The target, a MarR family transcriptional regulator from Eubacteriales, has this sequence: MKNIGKMIHVIDVKLKRKIDRLADEYNLTLIQFIAMEHIFIASKKGDVFQRDLEAALDVRRSTISNVLGILENKGYIRRESVVCDARLKKLVLTSAGESTFIEFEQRLAQDEAQDFQVFTDDEMETLLRLLKRLSETIK

The starting binder, a nanobody of 114 residues, has this one: QVQLQESGGGLVQAGGSLRLSCAASGSKLGRGVMGWYRQAPGKQREFVAISLSFRDYTAGSVKGRFTISRDNAKNTVYLQMNSLEPEDTAVYYCNVYSEDDDYWGQGTQVTVSA

The site lies on the target's helices. It mixes hydrophobic residues, including Ile19, Phe40, Ile41, Ile102 and Leu108, with charged ones, including Glu37, Lys44, Lys45, Glu103 and Glu105. The nanobody meets it with all three CDR loops and the framework residue Phe47. Residues are numbered sequentially along each chain, without an antibody numbering scheme.

Every structure and binding effect described here is a computed prediction, and none is a laboratory measurement. Each trial is built on and compared with the reference, meaning the best design so far, initially the starting binder.

## Trial 1: positions 28 and 58

With aspartate in place of Lys28 and tyrosine in place of Thr58, the binder is predicted to hold the target about as tightly as the reference does. Lys28, in CDR1, only brushes the target's Gln106 and Gln110, and aspartate makes no lasting contact. In CDR2, position 58 goes from a faint contact with the target's Lys45 to a backbone hydrogen bond with it. These peripheral changes bring no net benefit, and neither is kept.

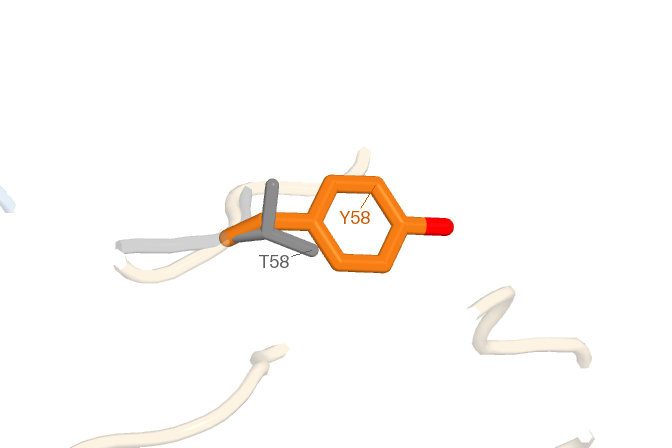
Tyrosine in place of Thr58, with no target residue near enough to draw; close-ups show old side chains in gray, new ones in orange and target residues in blue. The close-ups each come from a single predicted structure, whose polar contacts are dashed; a bond that most other predictions lack is treated as absent in the text.

## Trial 2: positions 54 and 58

With tyrosine in place of both Phe54 and Thr58, the modelled complex forms more readily. The CDR2 ring at 54 rests against the target's Ile19 and Leu108 before and after, so tyrosine preserves that hydrophobic fit while adding a hydroxyl. Position 58 still only grazes Lys45. The contacts do not explain the gain, and neither substitution is tested alone. Both enter the reference.

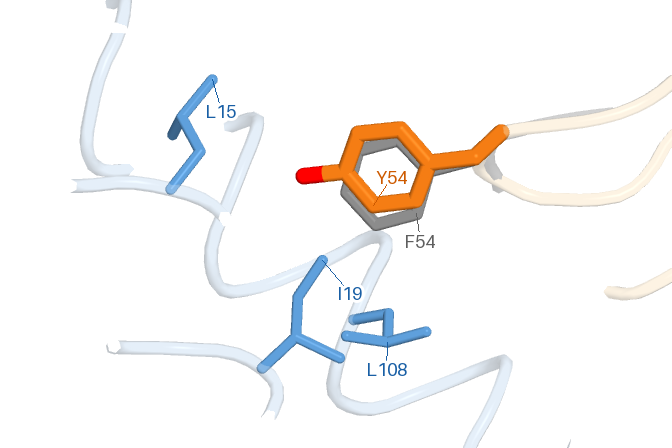
Tyrosine in place of Phe54, with the target's Leu15, Ile19 and Leu108.

## Trial 3: positions 30 and 33

Putting threonine in place of Gly30 and leucine in place of Val33, both in CDR1, decreases the binder's predicted affinity. Position 30 loses its slight contact with the target's Gln106 and Gln110. Leucine keeps valine's partners, Ile102 and Glu105, and adds Phe40, but the binder's Leu52 loses the target's Phe101. The larger side chain may disturb its neighbors, or the loop may need glycine's flexibility. The reference stands.

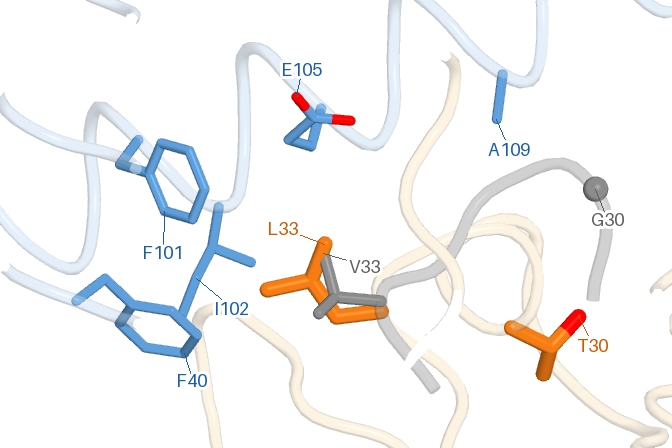
Leucine in place of Val33 and threonine in place of Gly30, with the target's Phe40, Phe101, Ile102, Glu105 and Ala109.

## Trial 4: positions 30 and 54

With serine in place of Gly30 and arginine in place of Tyr54, predicted binding stays about where it is. Serine just reaches the target's Ala109. Arginine keeps the contact with Ile19, plausibly through the long hydrocarbon part of its side chain, but gives up Leu108. The binder's Ser53 now leans on Ala109 while losing its hydrogen bonds to the backbone of Glu105 and Ala109. A ring at 54 is thus dispensable in this pairing, but the pair is not adopted.

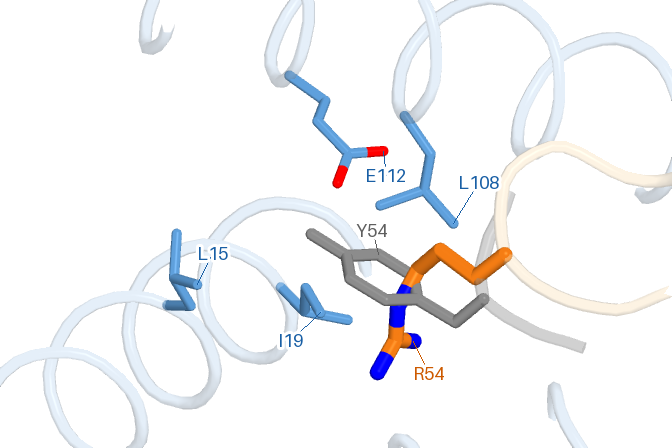
Arginine in place of Tyr54, with the target's Leu15, Ile19, Leu108 and Glu112.

## Trial 5: positions 97 and 99

The variant with histidine in place of Tyr97 and glycine in place of Glu99, both in CDR3, is expected to bind about as strongly as the reference. Tyr97 lies against the target's Phe40, Lys44 and Ile102 and hydrogen bonds to Lys44, whereas the smaller histidine retains only Ile102. Position 99 touches the target lightly either way. The binder's Asp102 also moves away from the target's like-charged Glu98. Reduced charge repulsion may offset the lost contacts, and the reference is unchanged.

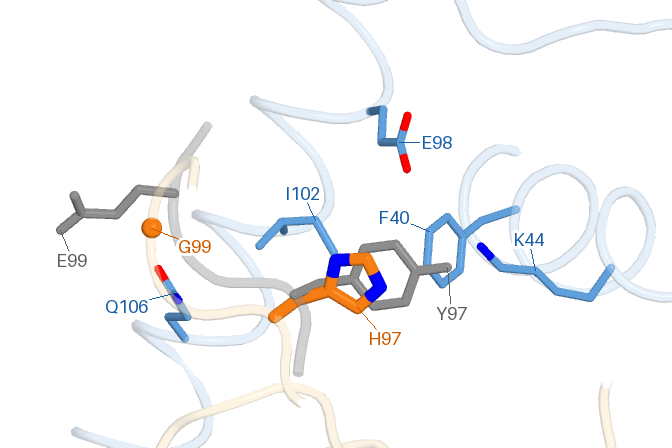
Histidine in place of Tyr97 and glycine in place of Glu99, with the target's Phe40, Lys44, Glu98, Ile102 and Gln106.

## Trial 6: positions 97 and 100

Next come phenylalanine in place of Tyr97 and glutamate in place of Asp100, and predicted affinity worsens. Phenylalanine stays against the target's Phe40 and Lys44 but lacks the hydroxyl for hydrogen bonding. Both it and the binder's Val33 lose Ile102. Position 100 makes no stable contact in either form. Looser packing around Ile102 is a possible cause, since histidine kept that contact and also lacked the hydrogen bond. Neither substitution is retained.

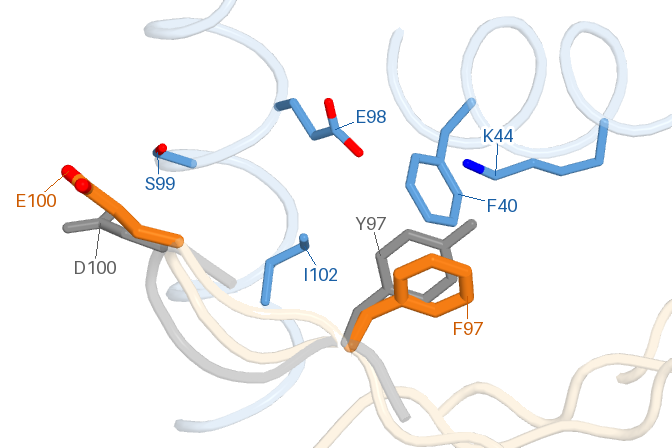
Phenylalanine in place of Tyr97 and glutamate in place of Asp100, with the target's Phe40, Lys44, Glu98, Ser99 and Ile102.

## Trial 7: positions 54 and 57

After methionine is put in place of Tyr54 and isoleucine in place of Tyr57, the binder is predicted to hold on far more loosely. The variant cannot be placed reliably on the target, so only the old contacts are informative. Tyr54 covers the target's Ile19 and Leu108, while Tyr57 lies along Glu37 and Ile41 and hydrogen bonds to Glu37, which isoleucine's side chain cannot do. Losing both rings probably undermines CDR2, and the pair is dropped.

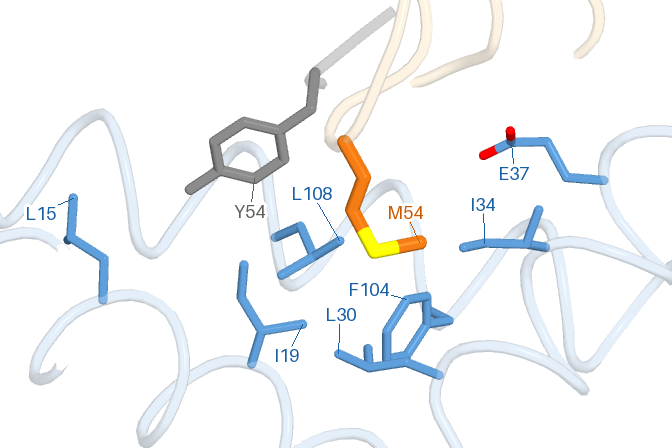
Methionine in place of Tyr54, with target residues including Leu15, Ile19, Ile34 and Leu108.

## Trial 8: position 52

With glycine in place of Leu52, the complex is predicted to form much less readily, and no dependable binding arrangement emerges. Leucine sits among the target's Glu37, Phe101 and Glu105. Glycine would leave that space empty and make CDR2 more flexible. As the only change, it shows how much the modelled interface depends on this position. Leu52 stays.

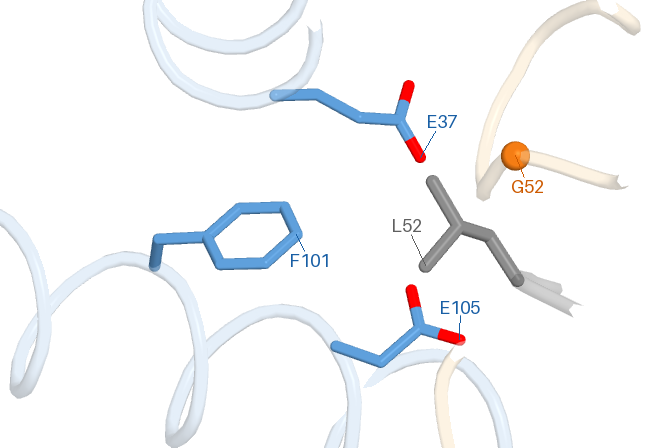
Glycine in place of Leu52, with the target's Glu37, Phe101 and Glu105.

## Trial 9: positions 54 and 55

Introducing leucine in place of Tyr54 and tyrosine in place of Arg55 greatly decreases computed affinity. Leucine contacts the target's Ile34 instead of Ile19 and Leu108. Arg55 forms a salt bridge with Glu37, whereas the uncharged tyrosine only skims Glu37 and Ile34. Elsewhere, the binder's Leu52 gains Ile41 and its Val33 loses Ile102. Either the vacated hydrophobic patch or the missing salt bridge could account for much of the fall. The reference stands.

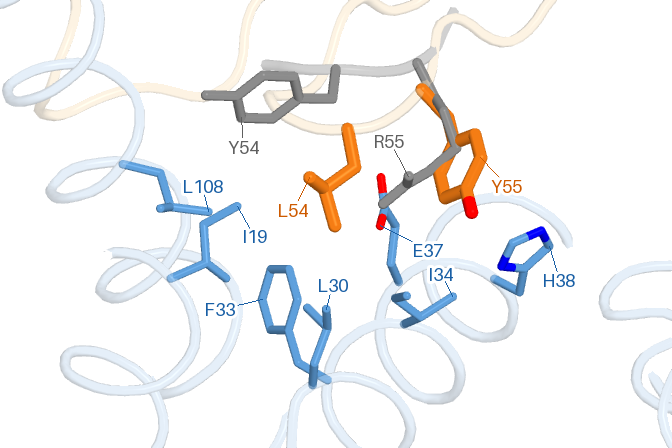
Leucine in place of Tyr54 and tyrosine in place of Arg55, with target residues including Ile19, Ile34, Glu37 and Leu108.

## Trial 10: position 53

With lysine in place of Ser53, predicted binding goes down sharply, and the position of the binder becomes uncertain. Serine nestles against the target's Leu108 and hydrogen bonds to Glu105 and to the backbone of Glu105 and Ala109. Lysine might seem suited to an acidic neighborhood, but it is probably too long for a spot so close to the helix, and it lacks serine's hydroxyl. It is not kept.

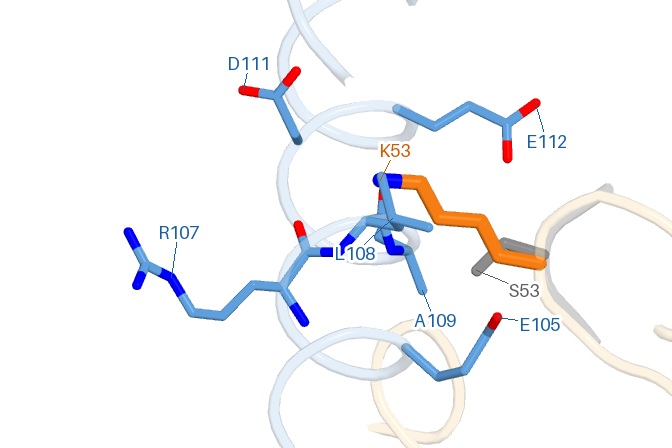
Lysine in place of Ser53, laid onto the reference's pose, with target residues including Glu105, Leu108, Ala109 and Glu112.

## Trial 11: position 54

The variant with valine in place of Tyr54 is expected to bind far less strongly than the reference. Valine scarcely reaches the target's Ile19 and misses Leu108. The binder's Leu52 gains Ile41, while its Tyr97 loses the hydrogen bond to Lys44. Since the long, charged arginine was tolerated alongside Ser30, reach appears to matter more here than hydrophobicity alone. Tyr54 stays.

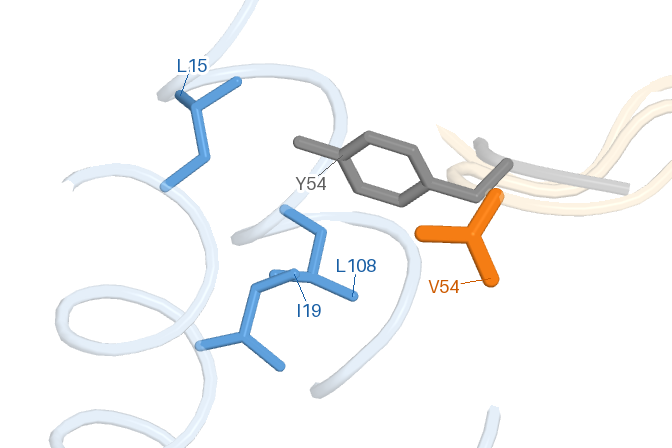
Valine in place of Tyr54, with the target's Leu15, Ile19 and Leu108.

## Trial 12: positions 31 and 53

Here threonine goes in place of both Arg31 and Ser53, and predicted affinity improves. In CDR1, arginine's glancing contacts become closer packing against the target's Ala109 and Gln110. At 53, threonine preserves serine's hydrogen bonds and its contact with Leu108, and adds Ala109 and Glu112. Its extra methyl group plausibly fills space without sacrificing the hydroxyl. Either substitution may contribute, and both join the reference.

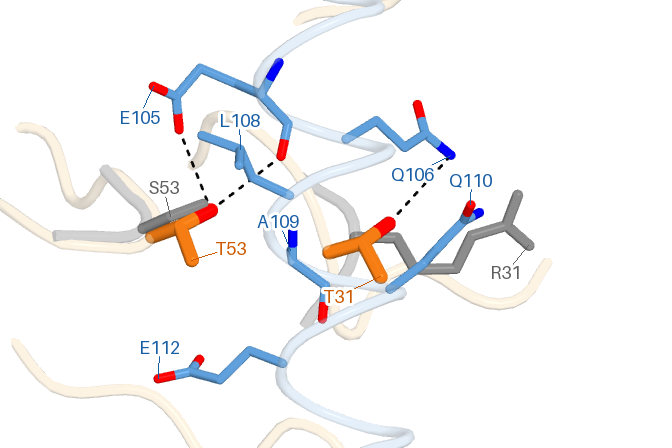
Threonine in place of Ser53 and Arg31, with target residues including Glu105, Leu108, Ala109, Gln110 and Glu112.

## Trial 13: positions 54 and 58

With proline in place of Tyr54 and leucine in place of Tyr58, the binder's predicted hold is far looser, and no trustworthy complex is obtained. Tyr58 has only a marginal contact with the target's Lys45 to lose. Proline is the likelier cause, though untested alone: it is short for reaching Ile19 and Leu108, and it constrains the backbone beside the binder's hydrogen-bonded Thr53. Both are discarded.

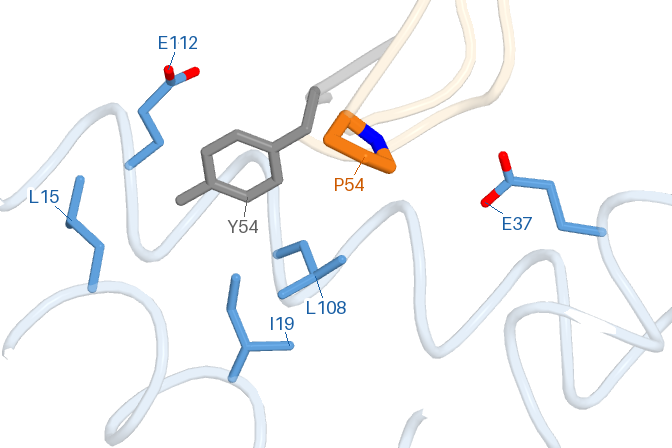
Proline in place of Tyr54, laid onto the reference's pose, with target residues including Leu15, Ile19 and Leu108.

## Trial 14: positions 31 and 54

With asparagine in place of Thr31 and tryptophan in place of Tyr54, the modelled complex forms less readily. Asparagine only brushes the target's Ala109 and Ala113. Tryptophan keeps Ile19 but trades Leu108 for Leu30. Other binder residues suffer too: Val33 loses Phe40, Thr53 loses its hydrogen bond to Ala109, and Arg55 sits less snugly against Glu37. The bulkier ring may displace CDR2, though asparagine could share the blame. The reference stands.

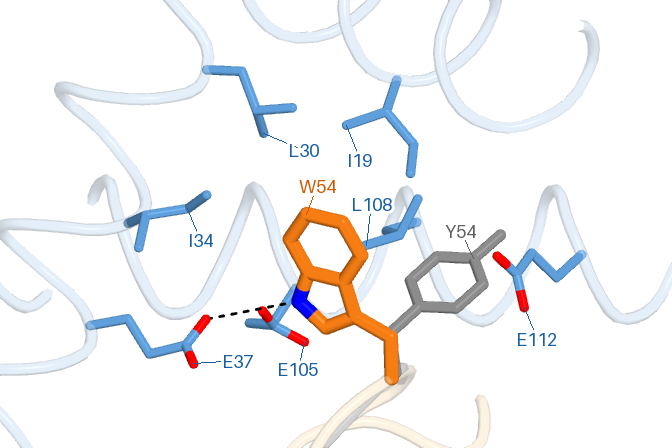
Tryptophan in place of Tyr54, with target residues including Ile19, Leu30, Ile34 and Leu108.

## Trial 15: positions 33 and 53

Placing isoleucine in place of Val33 and serine in place of Thr53 decreases predicted affinity. Isoleucine adds the target's Phe101 to valine's contacts with Phe40, Ile102 and Glu105. Serine keeps the hydrogen bonds but no longer presses against Ala109 and Glu112. The result fits a useful methyl group at 53, crowding at 33, or both. Neither substitution is carried forward.

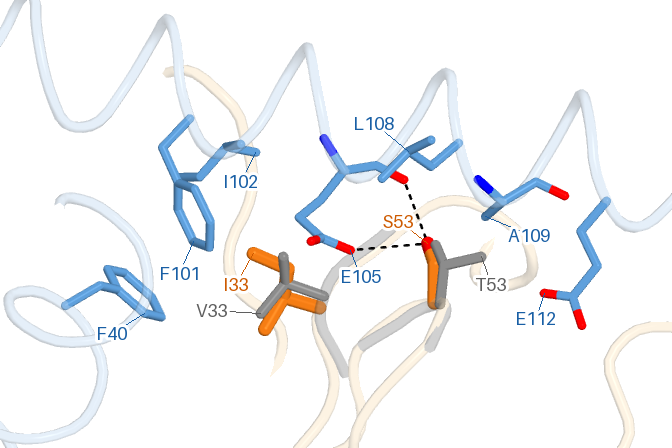
Serine in place of Thr53 and isoleucine in place of Val33, with target residues including Phe40, Phe101, Glu105, Ala109 and Glu112.

## Trial 16: position 99

With valine in place of Glu99, predicted binding goes up. In the current reference, Glu99 makes a backbone hydrogen bond to the target's Ser99 but lies against the similarly negative Glu103. Valine gives up the hydrogen bond and keeps the contact with Glu103, now without the charge. Relief of repulsion is the likely reason. Glycine also removed this charge, but touched the target only lightly and came with a change at 97. Valine is kept.

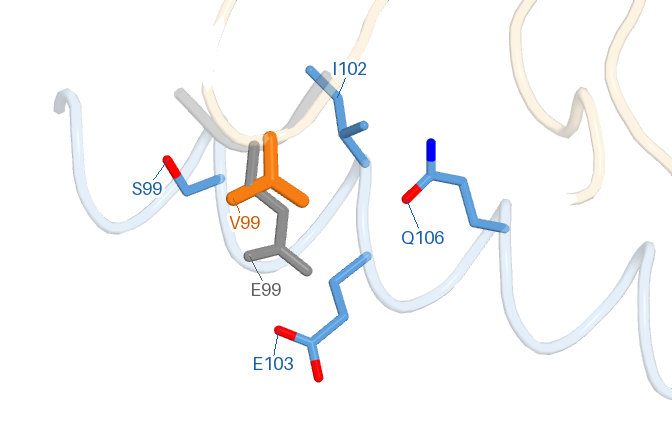
Valine in place of Glu99, with the target's Ser99, Ile102, Glu103 and Gln106.

## The final design and what the target favors

The best design overall comes from trial 16 and has this sequence: QVQLQESGGGLVQAGGSLRLSCAASGSKLGTGVMGWYRQAPGKQREFVAISLTYRDYYAGSVKGRFTISRDNAKNTVYLQMNSLEPEDTAVYYCNVYSVDDDYWGQGTQVTVSA

It differs from the start by Thr31, Thr53, Tyr54, Tyr58 and Val99. It is predicted to bind far better, with a confidently modelled interface.

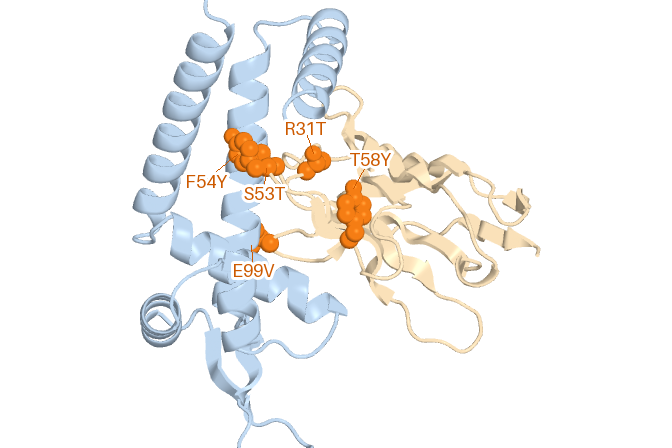
The whole final complex, with the target in pale blue, the binder in pale orange and the side chains that differ from the start as orange spheres.

The predictions favor a binder anchored by CDR2. Position 52 wants a hydrophobic side chain such as leucine against the target's Phe101. Position 53 wants a small hydroxyl-bearing residue, with threonine in the best design, to hydrogen bond to Glu105 and the helix backbone. Position 54 needs the reach to contact Ile19, as tyrosine does while also covering Leu108. Arg55 and Tyr57 supply a positive charge and a hydrogen-bond donor to the target's Glu37, and are worth preserving, although each is replaced only together with position 54.

Around this core, the predictions favor valine at 33, tyrosine at 97 against the target's Phe40, Lys44 and Ile102, and an uncharged side chain at 99 beside Glu103. Thr31 and Tyr58 arrive in improved pairs, with their individual value unresolved. The changes to avoid are emptying position 52, putting a long side chain at 53, shortening 54 and placing negative charge against the target's Glu103. Extra bulk at 33 or 54 also calls for caution, since it appears only in variants predicted to bind less well.